# Substitutions in an antibody Fv against a hydrogenase maturation protease

The target is a hydrogenase maturation protease from Alphaproteobacteria.

Target sequence: MLLIGYGNPGRGDDGLGPAFSETMAAKGLPSWEIDTDYQLVAEHAFDVSQHDLVVFADAEIGASVPYSFREIKPGAQEVLGSHSLVPETVLALCQTLYGAEPRAYVLGISGKDFGEVKEGLSAEAQANLAEAEGFFLDWAGKLSACTA

Starting Fv, numbered sequentially along each chain: VH: EVKLHQSGAELVNPGASVKISCKAPGYPYVPFDIEWVKQRPGHGLEWIGEIDIDDGETNYNEKFKDKATFTADTSSNTAYMQLSSLTSDDSAVYYCAKSSIRYWGQGTTVTVSS VL: DIELTQSPSSMYASLGERVTITCKASQDINGYLNWFQQKPGKSPKTLIYHADYLMDGVPSRFSGSGSGQDYSLIISSLEFEDMGIYYCLQTFKYPWTFGGGTKLELK

The predicted pose of the binder on its target:
């Protein structure tokens, strides 16, 4: 299973994805490979193709809930003209280039303070991050309980 | 703060059935399970099982699989536990809980008497 | 089934004292351990999840630690409102199981 946390730690709450994946890496989750990156790029499609299940974790702006978690399918989104891809595009590349169709989810963690060049999460984002970490640990633990 | 609301206390005869409800807050794309726990004085706490509120998938403690039946109504974010063939051993406080037992309901007292 | 053994089963402590309650699992549970408090006639309140995550709204004097089979709940400076029964719960393997409880009394 693969977890990719992505975002820019130098832009306030856009650091939520990296903060999430770094915490999960420190927990030492068996059966999980955990990557932390600034953005999604086409090369991620290969890493994704090597796993049966992938979770993309990033910051989400303007939500009234601490986090969201949803299954996604390939090919839902555009935009190869951008230097940053969305998870659905990475999945589309994964299918097209490598013939793989892993199950994929997006964990969106709510933040507010994206607009300034600064490091560190707002207090609200830190609370939301803790809620998302609790959810993910519970969810991942149930996957292990079924297979163990 | 997460608030779970359970249905009220039940006084029932042996051999009857009872159905306990548990209403929880839910939001689009925020999935959760509802867990059920039994507490009796002198017997501690026992996990009865769980139900996924969105797809209805269940996991039962083997000890309770012939006693408890879980259902859910996704549109109202309400889970139900039915207890069947009640005996005095079923007299307890029953809790629902959410998110791997991180949030607790107020409890429902079931009293089985003749 | 995974057995959880709490120690002590009961204890007395003074206001301001540091209190440690332990929970030992019969096998490695990889940090999938919750701590909750129950006061007489009240529903339980979870304090800690996954060994060391503090629930929102729980005072910072509570903390959790441990790994593998050995876990602890720590109250850094006991307050009057902390009296009650403390339980551990493992969520690593079905069926989920509870510790026997630790009754914490003032004095």
């Amino acid at each position: 299973m693969l977890l990719i946390g992505y975002g820019n730690p130098g832009r306030g709450d856009d650091g939520l994805g990296p903060a999430f994946s770094e915490t999960m890496a420190a927990k030492g989750l068996p059966s999980w490979e955990i990557d932390t990156d600034y953005q999604l790029v086409a090369e991620h499609a290969f890493d994704v193709s090597q796993h049966d299940l992938v979770v993309f974790a990033d910051a989400e702006i303007g939500a009234s809930v601490p986090y969201s978690f949803r299954e996604i399918k390939p090919g839902a989104q555009e935009v190869l003209g951008s230097h940053s891809l969305v998870p659905e595009t990475v999945l589309a590349l994964c299918q097209t280039l490598y013939g793989a169709e892993p199950r994929a989810y997006v964990l969106g963690i709510s933040g507010k303070d994206f607009g300034e060049v600064k490091e560190g999460l707002s207090a609200e984002a830190q609370a939301n991050l803790a809620e998302a970490e609790g959810f993910f640990l519970d969810w991942a633990g149930k996957l292990s309980a079924c297979t163990a | 703060e997460v608030k779970l609301h359970q249905s009220g206390a039940e006084l029932v005869n042996p051999g009857a059935s009872v159905k306990i409800s548990c209403k929880a807050p839910g939001y689009p794309y925020v999935p959760f399970d509802i867990e059920w726990v039994k507490q009796r004085p002198g017997h501690g706490l026992e996990w009865i099982g769980e139900i996924d509120i969105d797809d209805g998938e269940t996991n039962y403690n083997e000890k309770f699989k012939d006693k408890a039946t879980f259902t859910a109504d996704t549109s109202s974010n309400t889970a139900y536990m039915q207890l069947s063939s009640l005996t005095s051993d079923d007299s307890a406080v029953y809790y629902c809980a959410k998110s791997s037992i991180r949030y607790w309901g107020q409890g429902t007292t079931v009293t089985v008497s003749s | 089934d995974i057995e959880l053994t709490q120690s002590p089963s009961s204890m007395y402590a003074s206001l301001g004292e540091r209190v440690t309650i332990t929970c030992k699992a019969s096998q490695d549970i990889n940090g999938y351990l919750n701590w909750f408090q129950q006061k007489p006639g009240k529903s339980p309140k979870t304090l800690i999840y996954h060994a060391d995550y503090l629930m929102d709204g729980v005072p910072s004097r509570f903390s959790g630690s441990g790994s593998g089979q050995d876990y602890s709940l720590i109250i850094s400076s006991l307050e009057f409102e902390d009296m009650g029964i403390y339980y551990c719960l493992q969520t690593f393997k079905y069926p989920w199981t509870f510790g026997g409880g630790t009754k914490l009394e003032l004095k």

All structures here are modelled, and every binding outcome is a prediction drawn from them rather than a measurement.

## VH Ser100Ile + VL Asp56Lys

This candidate is predicted to bind far worse than its parent, the starting Fv. In the parent, VH Ser100 in CDR-H3 rests against the target's Asp138, while VL Asp56 in CDR-L2 has no stable contact. The candidate yields no reliable pose, so the cause is uncertain, though a branched hydrocarbon may be a poor neighbour for that carboxylate. Neither substitution is kept.

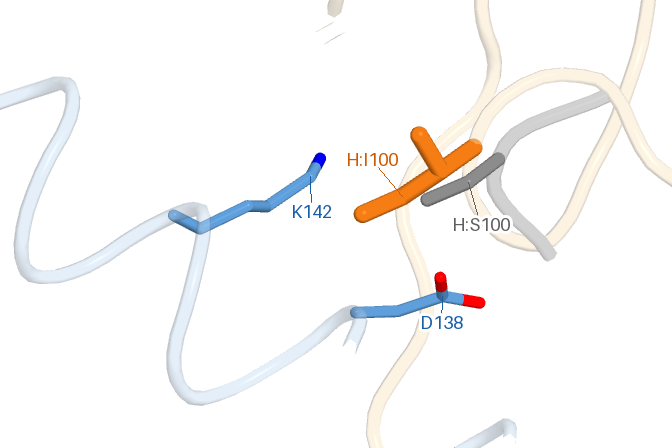
VH Ser100Ile, with the old side chain in gray, the new one in orange and target Asp138 and Lys142 in blue. Dashes in these pictures mark polar contacts in a single prediction; the text goes by what most predictions agree on, which may be fewer bonds.

## VH Tyr29His + VL Asn30Ser

Predicted binding is stronger with this pair. VH Tyr29 in CDR-H1 makes a main-chain hydrogen bond with target Phe69 and lies against Arg70, whereas histidine only brushes Phe69. In CDR-L1, serine at VL 30 settles against target Pro30, which asparagine hardly reaches.

Nearby, VH Tyr27 gains packing on the target's Pro66 and Tyr67 and a hydrogen bond to Glu131. VH Tyr103 loses its own bond to Glu131, and VL Tyr49 its bond to the target backbone at Ala130. The benefit may lie in this resettling, and neither substitution can take sole credit. The candidate becomes the parent.

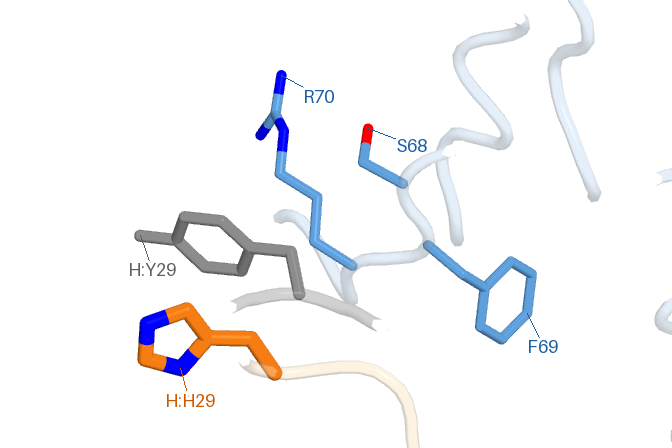
VH Tyr29His beside target Ser68, Phe69 and Arg70.

## VH Tyr27Leu + VL Tyr32Phe

The candidate outperforms the parent in silico. Leucine at VH 27 keeps the packing on target Pro66 and Tyr67, while giving up Val65 and the hydrogen bond to Glu131. Phenylalanine at VL 32, in CDR-L1, covers target Leu29 and Gly141 just as tyrosine does.

Both substitutions remove a hydroxyl beside largely nonpolar surface, which may lower the cost of shedding water, although their separate effects are unknown. Both are carried forward in the new parent.

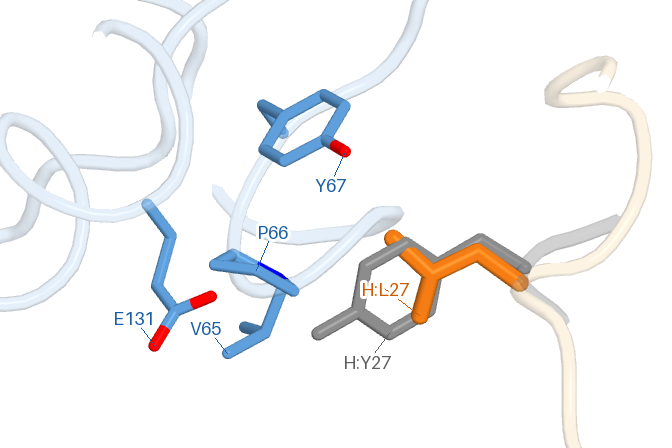
VH Tyr27Leu with target Val65, Pro66, Tyr67 and Glu131.

## VH Val30Ile + VH Arg102Met

Together these substitutions are predicted to diminish binding sharply. Isoleucine at VH 30 preserves valine's contacts with target Tyr67 and Phe135. In CDR-H3, however, VH Arg102 lies over Gly134 of a target helix and forms a salt bridge with Asp138 one turn along. Methionine has no charge to offer and only grazes Gly134.

VH Ser100 trades its packing on Asp138 for a backbone hydrogen bond, and VH Leu27 leaves target Pro66. The missing salt bridge is the likeliest cause, and the parent stays.

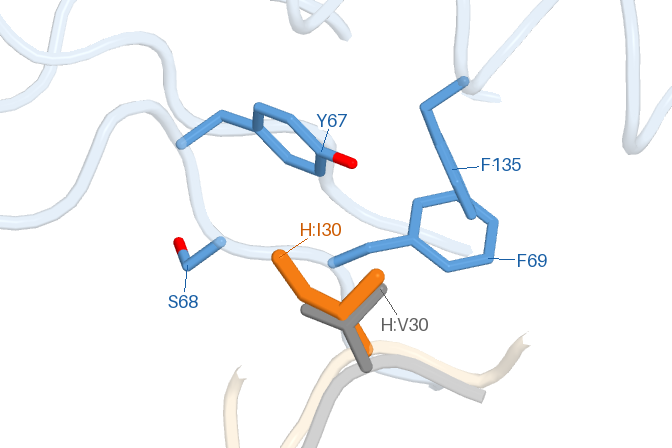
VH Val30Ile among target Tyr67, Ser68, Phe69 and Phe135.

## VH Val30Gly + VL Phe32Tyr

This pair comes out behind in the prediction. Without a side chain, VH 30 loses target Tyr67 and scarcely meets Phe135. Tyrosine at VL 32 adds a hydrogen bond to the backbone of target Gly141 but no longer covers Leu29.

VH Pro28 picks up target Tyr67, and VH Phe32 gains a backbone hydrogen bond to Lys142. Meanwhile, packing is lost between VH Leu27 and Tyr67, VH Pro31 and Phe69, and VH Asp33 and Lys142. The new bonds apparently cannot make up for the looser fit, and the candidate is dropped.

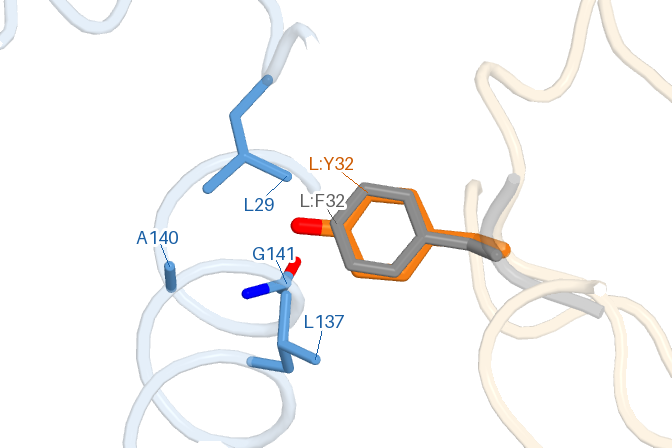
VL Phe32Tyr near target Leu29, Leu137, Ala140 and Gly141.

## VH Ser100Asn + VL Phe92Tyr

The candidate is predicted to bind worse than the parent. Asparagine at VH 100 still sits against target Asp138 and adds a hydrogen bond to its backbone. VL Phe92 in CDR-L3 skims the target's Pro30, Gly141, Ser144 and Ala145, and tyrosine skims only the last two. These modest changes do not explain the decline, and the parent is retained.

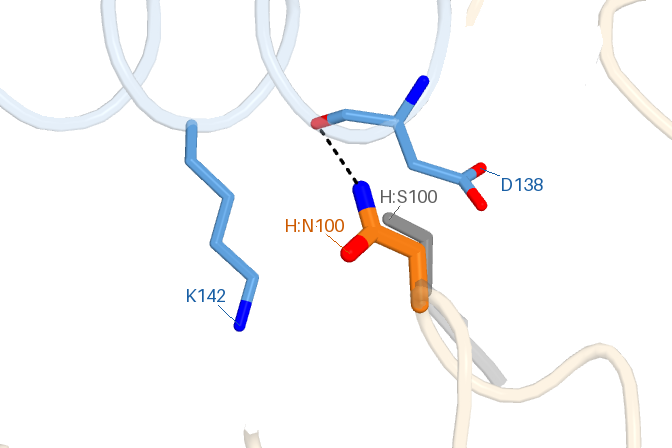
VH Ser100Asn next to target Asp138 and Lys142.

## VH Asp33Thr + VL Tyr49Thr

Predicted binding is much weaker here. In the parent, VH Asp33 in CDR-H1 forms a salt bridge with target Lys142, and the framework residue VL Tyr49 lies against target Gly134. Threonine can supply neither the charge of the first nor the broad ring of the second. With no dependable pose for the candidate, either loss could be responsible. Both substitutions are discarded.

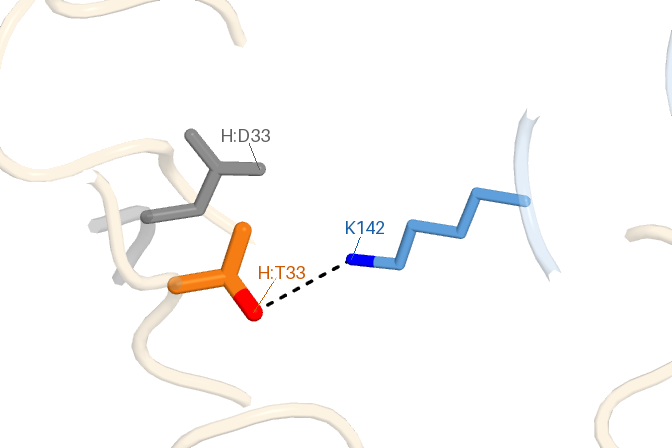
VH Asp33Thr and target Lys142.

## VH Val30Met + VH Ser100Arg

This candidate underperforms in silico by a wide margin. Methionine at VH 30 keeps target Phe135 but shifts from Tyr67 to Phe69. Arginine at VH 100 touches target Asp138 and Gly141 without forming a salt bridge.

Although VL Trp96 gains contact with target Ala145, VH Leu27 loses Pro66, VH Pro31 loses Phe69, and the salt bridge from VH Glu35 to Lys142 breaks. The longer side chains seem to unsettle their neighbours, so the parent stands.

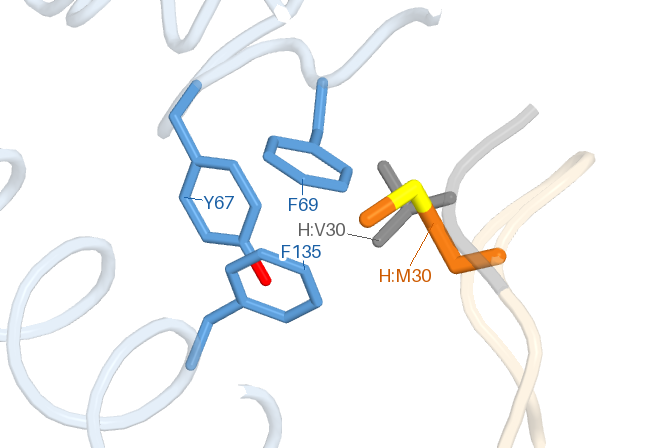
VH Val30Met with target Tyr67, Phe69 and Phe135.

## VH Arg102Asp + VL Tyr94Thr

The pair falls far behind the parent in the prediction. Aspartate at VH 102 replaces the positive partner of target Asp138 with a like charge, which would be expected to repel it. Threonine at VL 94, in CDR-L3, removes a ring that covers target Ala145 and Cys146. No trustworthy pose emerges to separate these effects, and neither substitution is adopted.

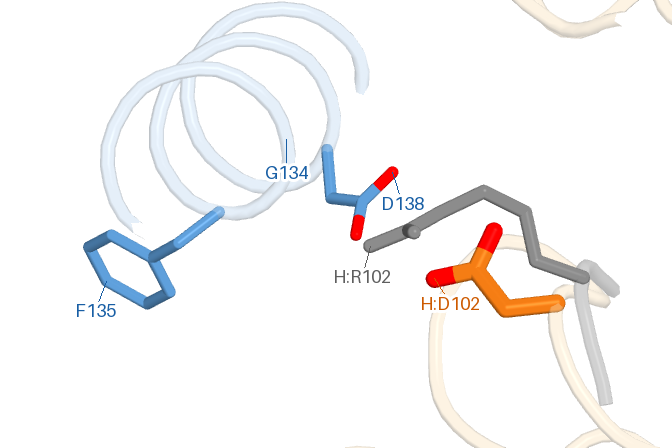
VH Arg102Asp, laid onto the parent's pose, with target Gly134, Phe135 and Asp138.

## VH Glu50Lys + VL Phe32Tyr

These substitutions are predicted to diminish binding. VH Glu50 in CDR-H2 forms a salt bridge with target Lys142, while lysine in its place finds no lasting contact. Tyrosine at VL 32 stays on target Gly141 but again loses Leu29. Placing a positive charge near Lys142 is a plausible cause, though the reduced packing may contribute. The parent is unchanged.

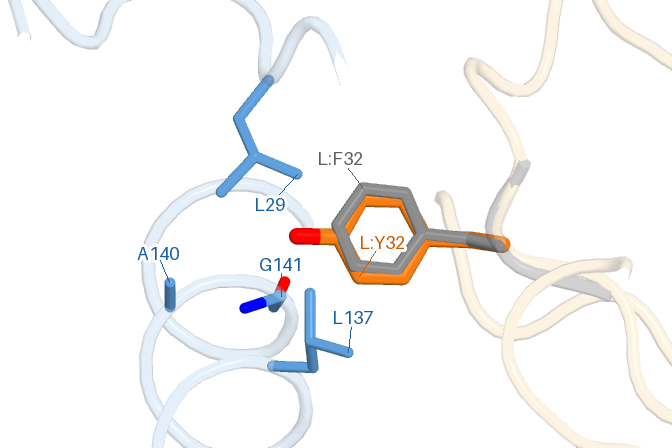
VL Phe32Tyr alongside target Leu29, Leu137, Ala140 and Gly141.

## VH Arg102Gly

On its own, this substitution is predicted to bind far worse. Glycine removes the side chain that covers target Gly134 and pairs with Asp138, and the complex can no longer be modelled with confidence. It may also make CDR-H3 more flexible.

This candidate isolates the importance of VH Arg102. Methionine, aspartate and glycine all lack its positive charge, which suggests that the salt bridge is central. The arginine stays.

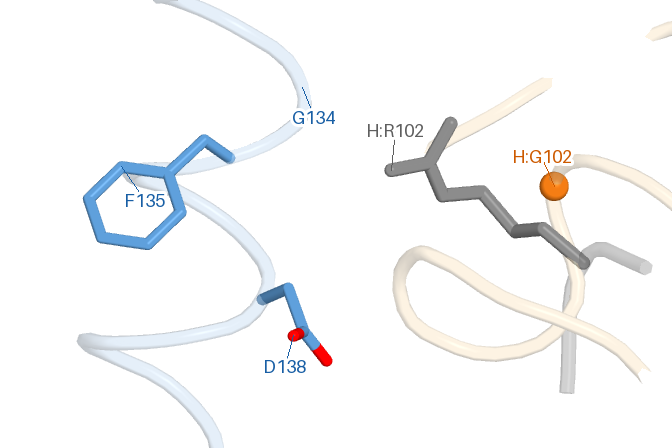
VH Arg102Gly opposite target Gly134, Phe135 and Asp138.

## VL Phe32Glu + VL Tyr94Phe

Predicted binding weakens greatly with this pair. Glutamate at VL 32 puts a charge where the parent's ring meets target Leu29 and Gly141. Phenylalanine at VL 94 keeps the kind of ring that covers target Ala145 and Cys146, losing only the hydroxyl. The glutamate is the more drastic change and the likelier cause, but there is no reliable pose to check this against. Neither is kept.

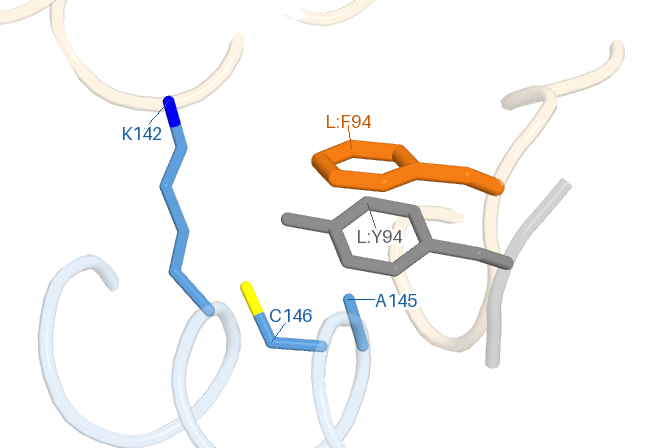
VL Tyr94Phe near target Lys142, Ala145 and Cys146.

## VH Pro31Ile + VL Phe92Trp

The candidate underperforms the parent in silico. Tryptophan at VL 92 turns glancing contacts with target Pro30 and Ser144 into real packing. In CDR-H1, though, VH Pro31 sits against target Phe69, whereas isoleucine only brushes Phe69 and Phe135. VH Leu27 also comes away from target Pro66 and Tyr67. Proline's rigid ring may hold this loop in a shape that fits the target, and the parent keeps its place.

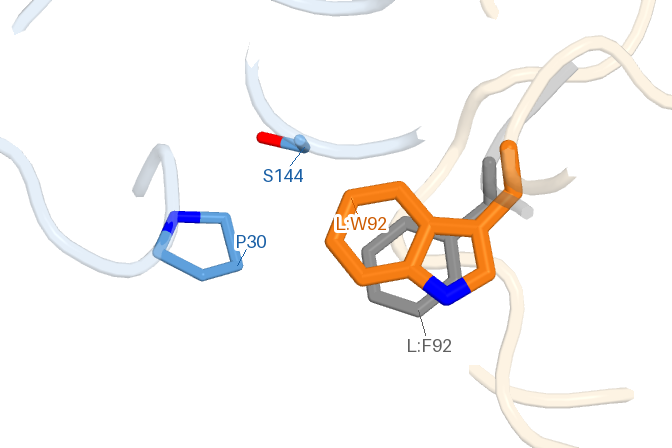
VL Phe92Trp beside target Pro30 and Ser144.

## VH Asp33Asn + VL Ser30Asp

This pair is predicted to bind much worse. Asparagine at VH 33 is close to aspartate in shape and still touches target Lys142, but the salt bridge is gone. Aspartate at VL 30 meets target Pro30 as serine does.

As with threonine at VH 33, the result suggests that the negative charge matters, although a new carboxylate beside Pro30 could add to the cost. The candidate is set aside.

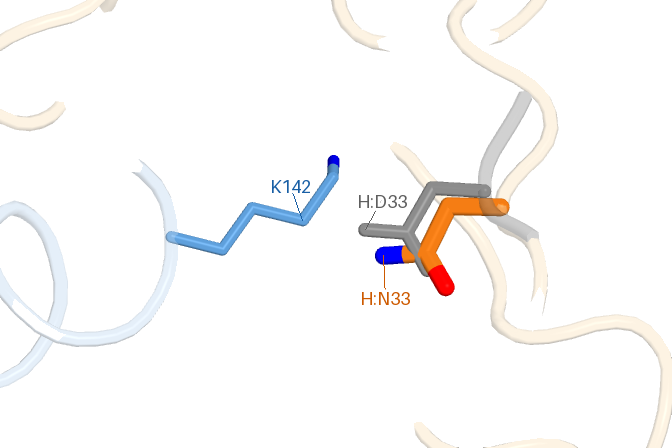
VH Asp33Asn facing target Lys142.

## VL Phe92Tyr

Predicted binding is essentially unchanged. Tyrosine keeps faint contacts with target Ser144 and Ala145 and loses equally faint ones with Pro30 and Gly141, as suits a position on the rim of the interface. This points to VH Ser100Asn as the probable liability in the earlier pairing, despite its added hydrogen bond. The parent keeps VL Phe92.

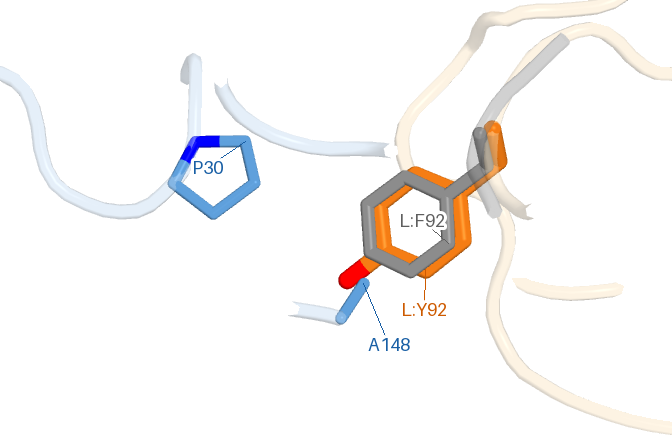
VL Phe92Tyr with target Pro30 and Ala148.

## VL Phe32Asn

This single substitution is predicted to diminish binding severely. The smaller, polar asparagine loses target Leu29 and hardly reaches Gly141. Glycine has no side chain, so it leaves a flat patch on the target helix that an aromatic ring can cover well. The result suggests that VL 32 needs such a ring, and phenylalanine is retained.

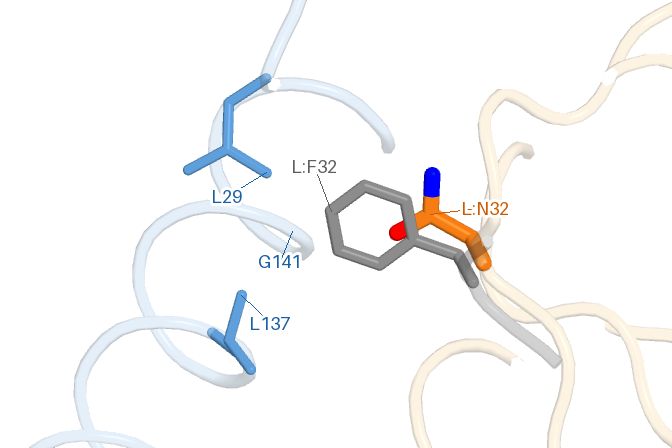
VL Phe32Asn near target Leu29, Leu137 and Gly141.

## VL Tyr53Phe

The candidate comes out ahead in the prediction. In the parent, VL Tyr53 in CDR-L2 lies against target Lys27 and Leu137, and no longer makes the hydrogen bond to Glu133 seen in the starting Fv. Phenylalanine keeps that packing and adds target Thr23. Removing a hydroxyl with no target partner probably lets the ring settle more closely against these helices. The substitution is carried forward.

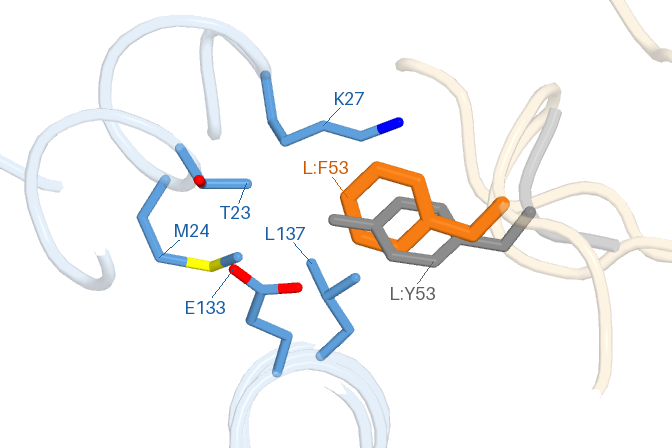
VL Tyr53Phe among target Thr23, Met24, Lys27, Glu133 and Leu137.

## The resulting Fv

The best design overall carries VH Tyr27Leu + VH Tyr29His + VL Asn30Ser + VL Tyr32Phe + VL Tyr53Phe. Its interface is modelled with confidence, and it is predicted to bind far better than the starting Fv.

Final sequence: VH: EVKLHQSGAELVNPGASVKISCKAPGLPHVPFDIEWVKQRPGHGLEWIGEIDIDDGETNYNEKFKDKATFTADTSSNTAYMQLSSLTSDDSAVYYCAKSSIRYWGQGTTVTVSS VL: DIELTQSPSSMYASLGERVTITCKASQDISGFLNWFQQKPGKSPKTLIYHADFLMDGVPSRFSGSGSGQDYSLIISSLEFEDMGIYYCLQTFKYPWTFGGGTKLELK

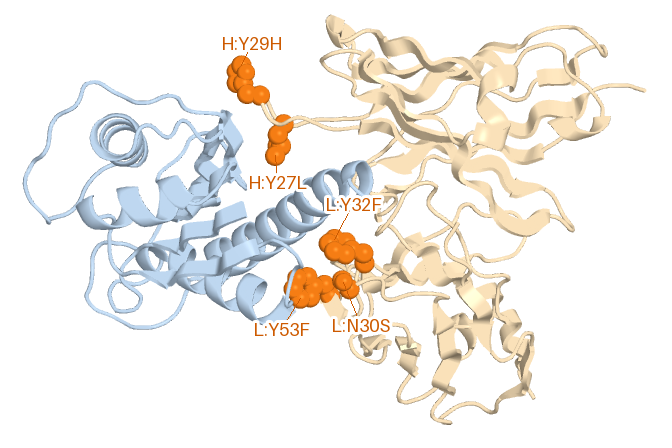
The final complex, with the target in pale blue, the Fv in pale orange and the side chains that differ from the start as orange spheres.

## What this target wants from a binder

The predictions favor matched charges along the target helix that carries Asp138 and Lys142. VH Arg102 pairs with Asp138, while VH Asp33, Glu35 and Glu50 gather around Lys142, with VL Trp96 packed alongside. On a separate helix, target Lys27 forms a salt bridge with VL Asp52 and hydrogen bonds with VL His50.

Around these charges, the predictions favor close nonpolar packing. Phenylalanine suits VL 32, over target Leu29 and Gly141, and VL 53, against Thr23, Lys27 and Leu137. VL Tyr49 and VL Tyr94 lay further rings on the helix, though neither is tested alone. In CDR-H1, VH Leu27, Val30 and Pro31 fit the patch formed by target Pro66, Tyr67, Phe69 and Phe135. Small serines serve at VH 100 and VL 30, while VL 92 accepts phenylalanine or tyrosine.

The predictions argue against neutralizing or reversing the charges that face Asp138 and Lys142, enlarging VH Ser100, replacing the ring at VL 32 with a polar side chain, or loosening the fit of CDR-H1. In these models, an added hydrogen bond does not make up for lost packing or a lost salt bridge.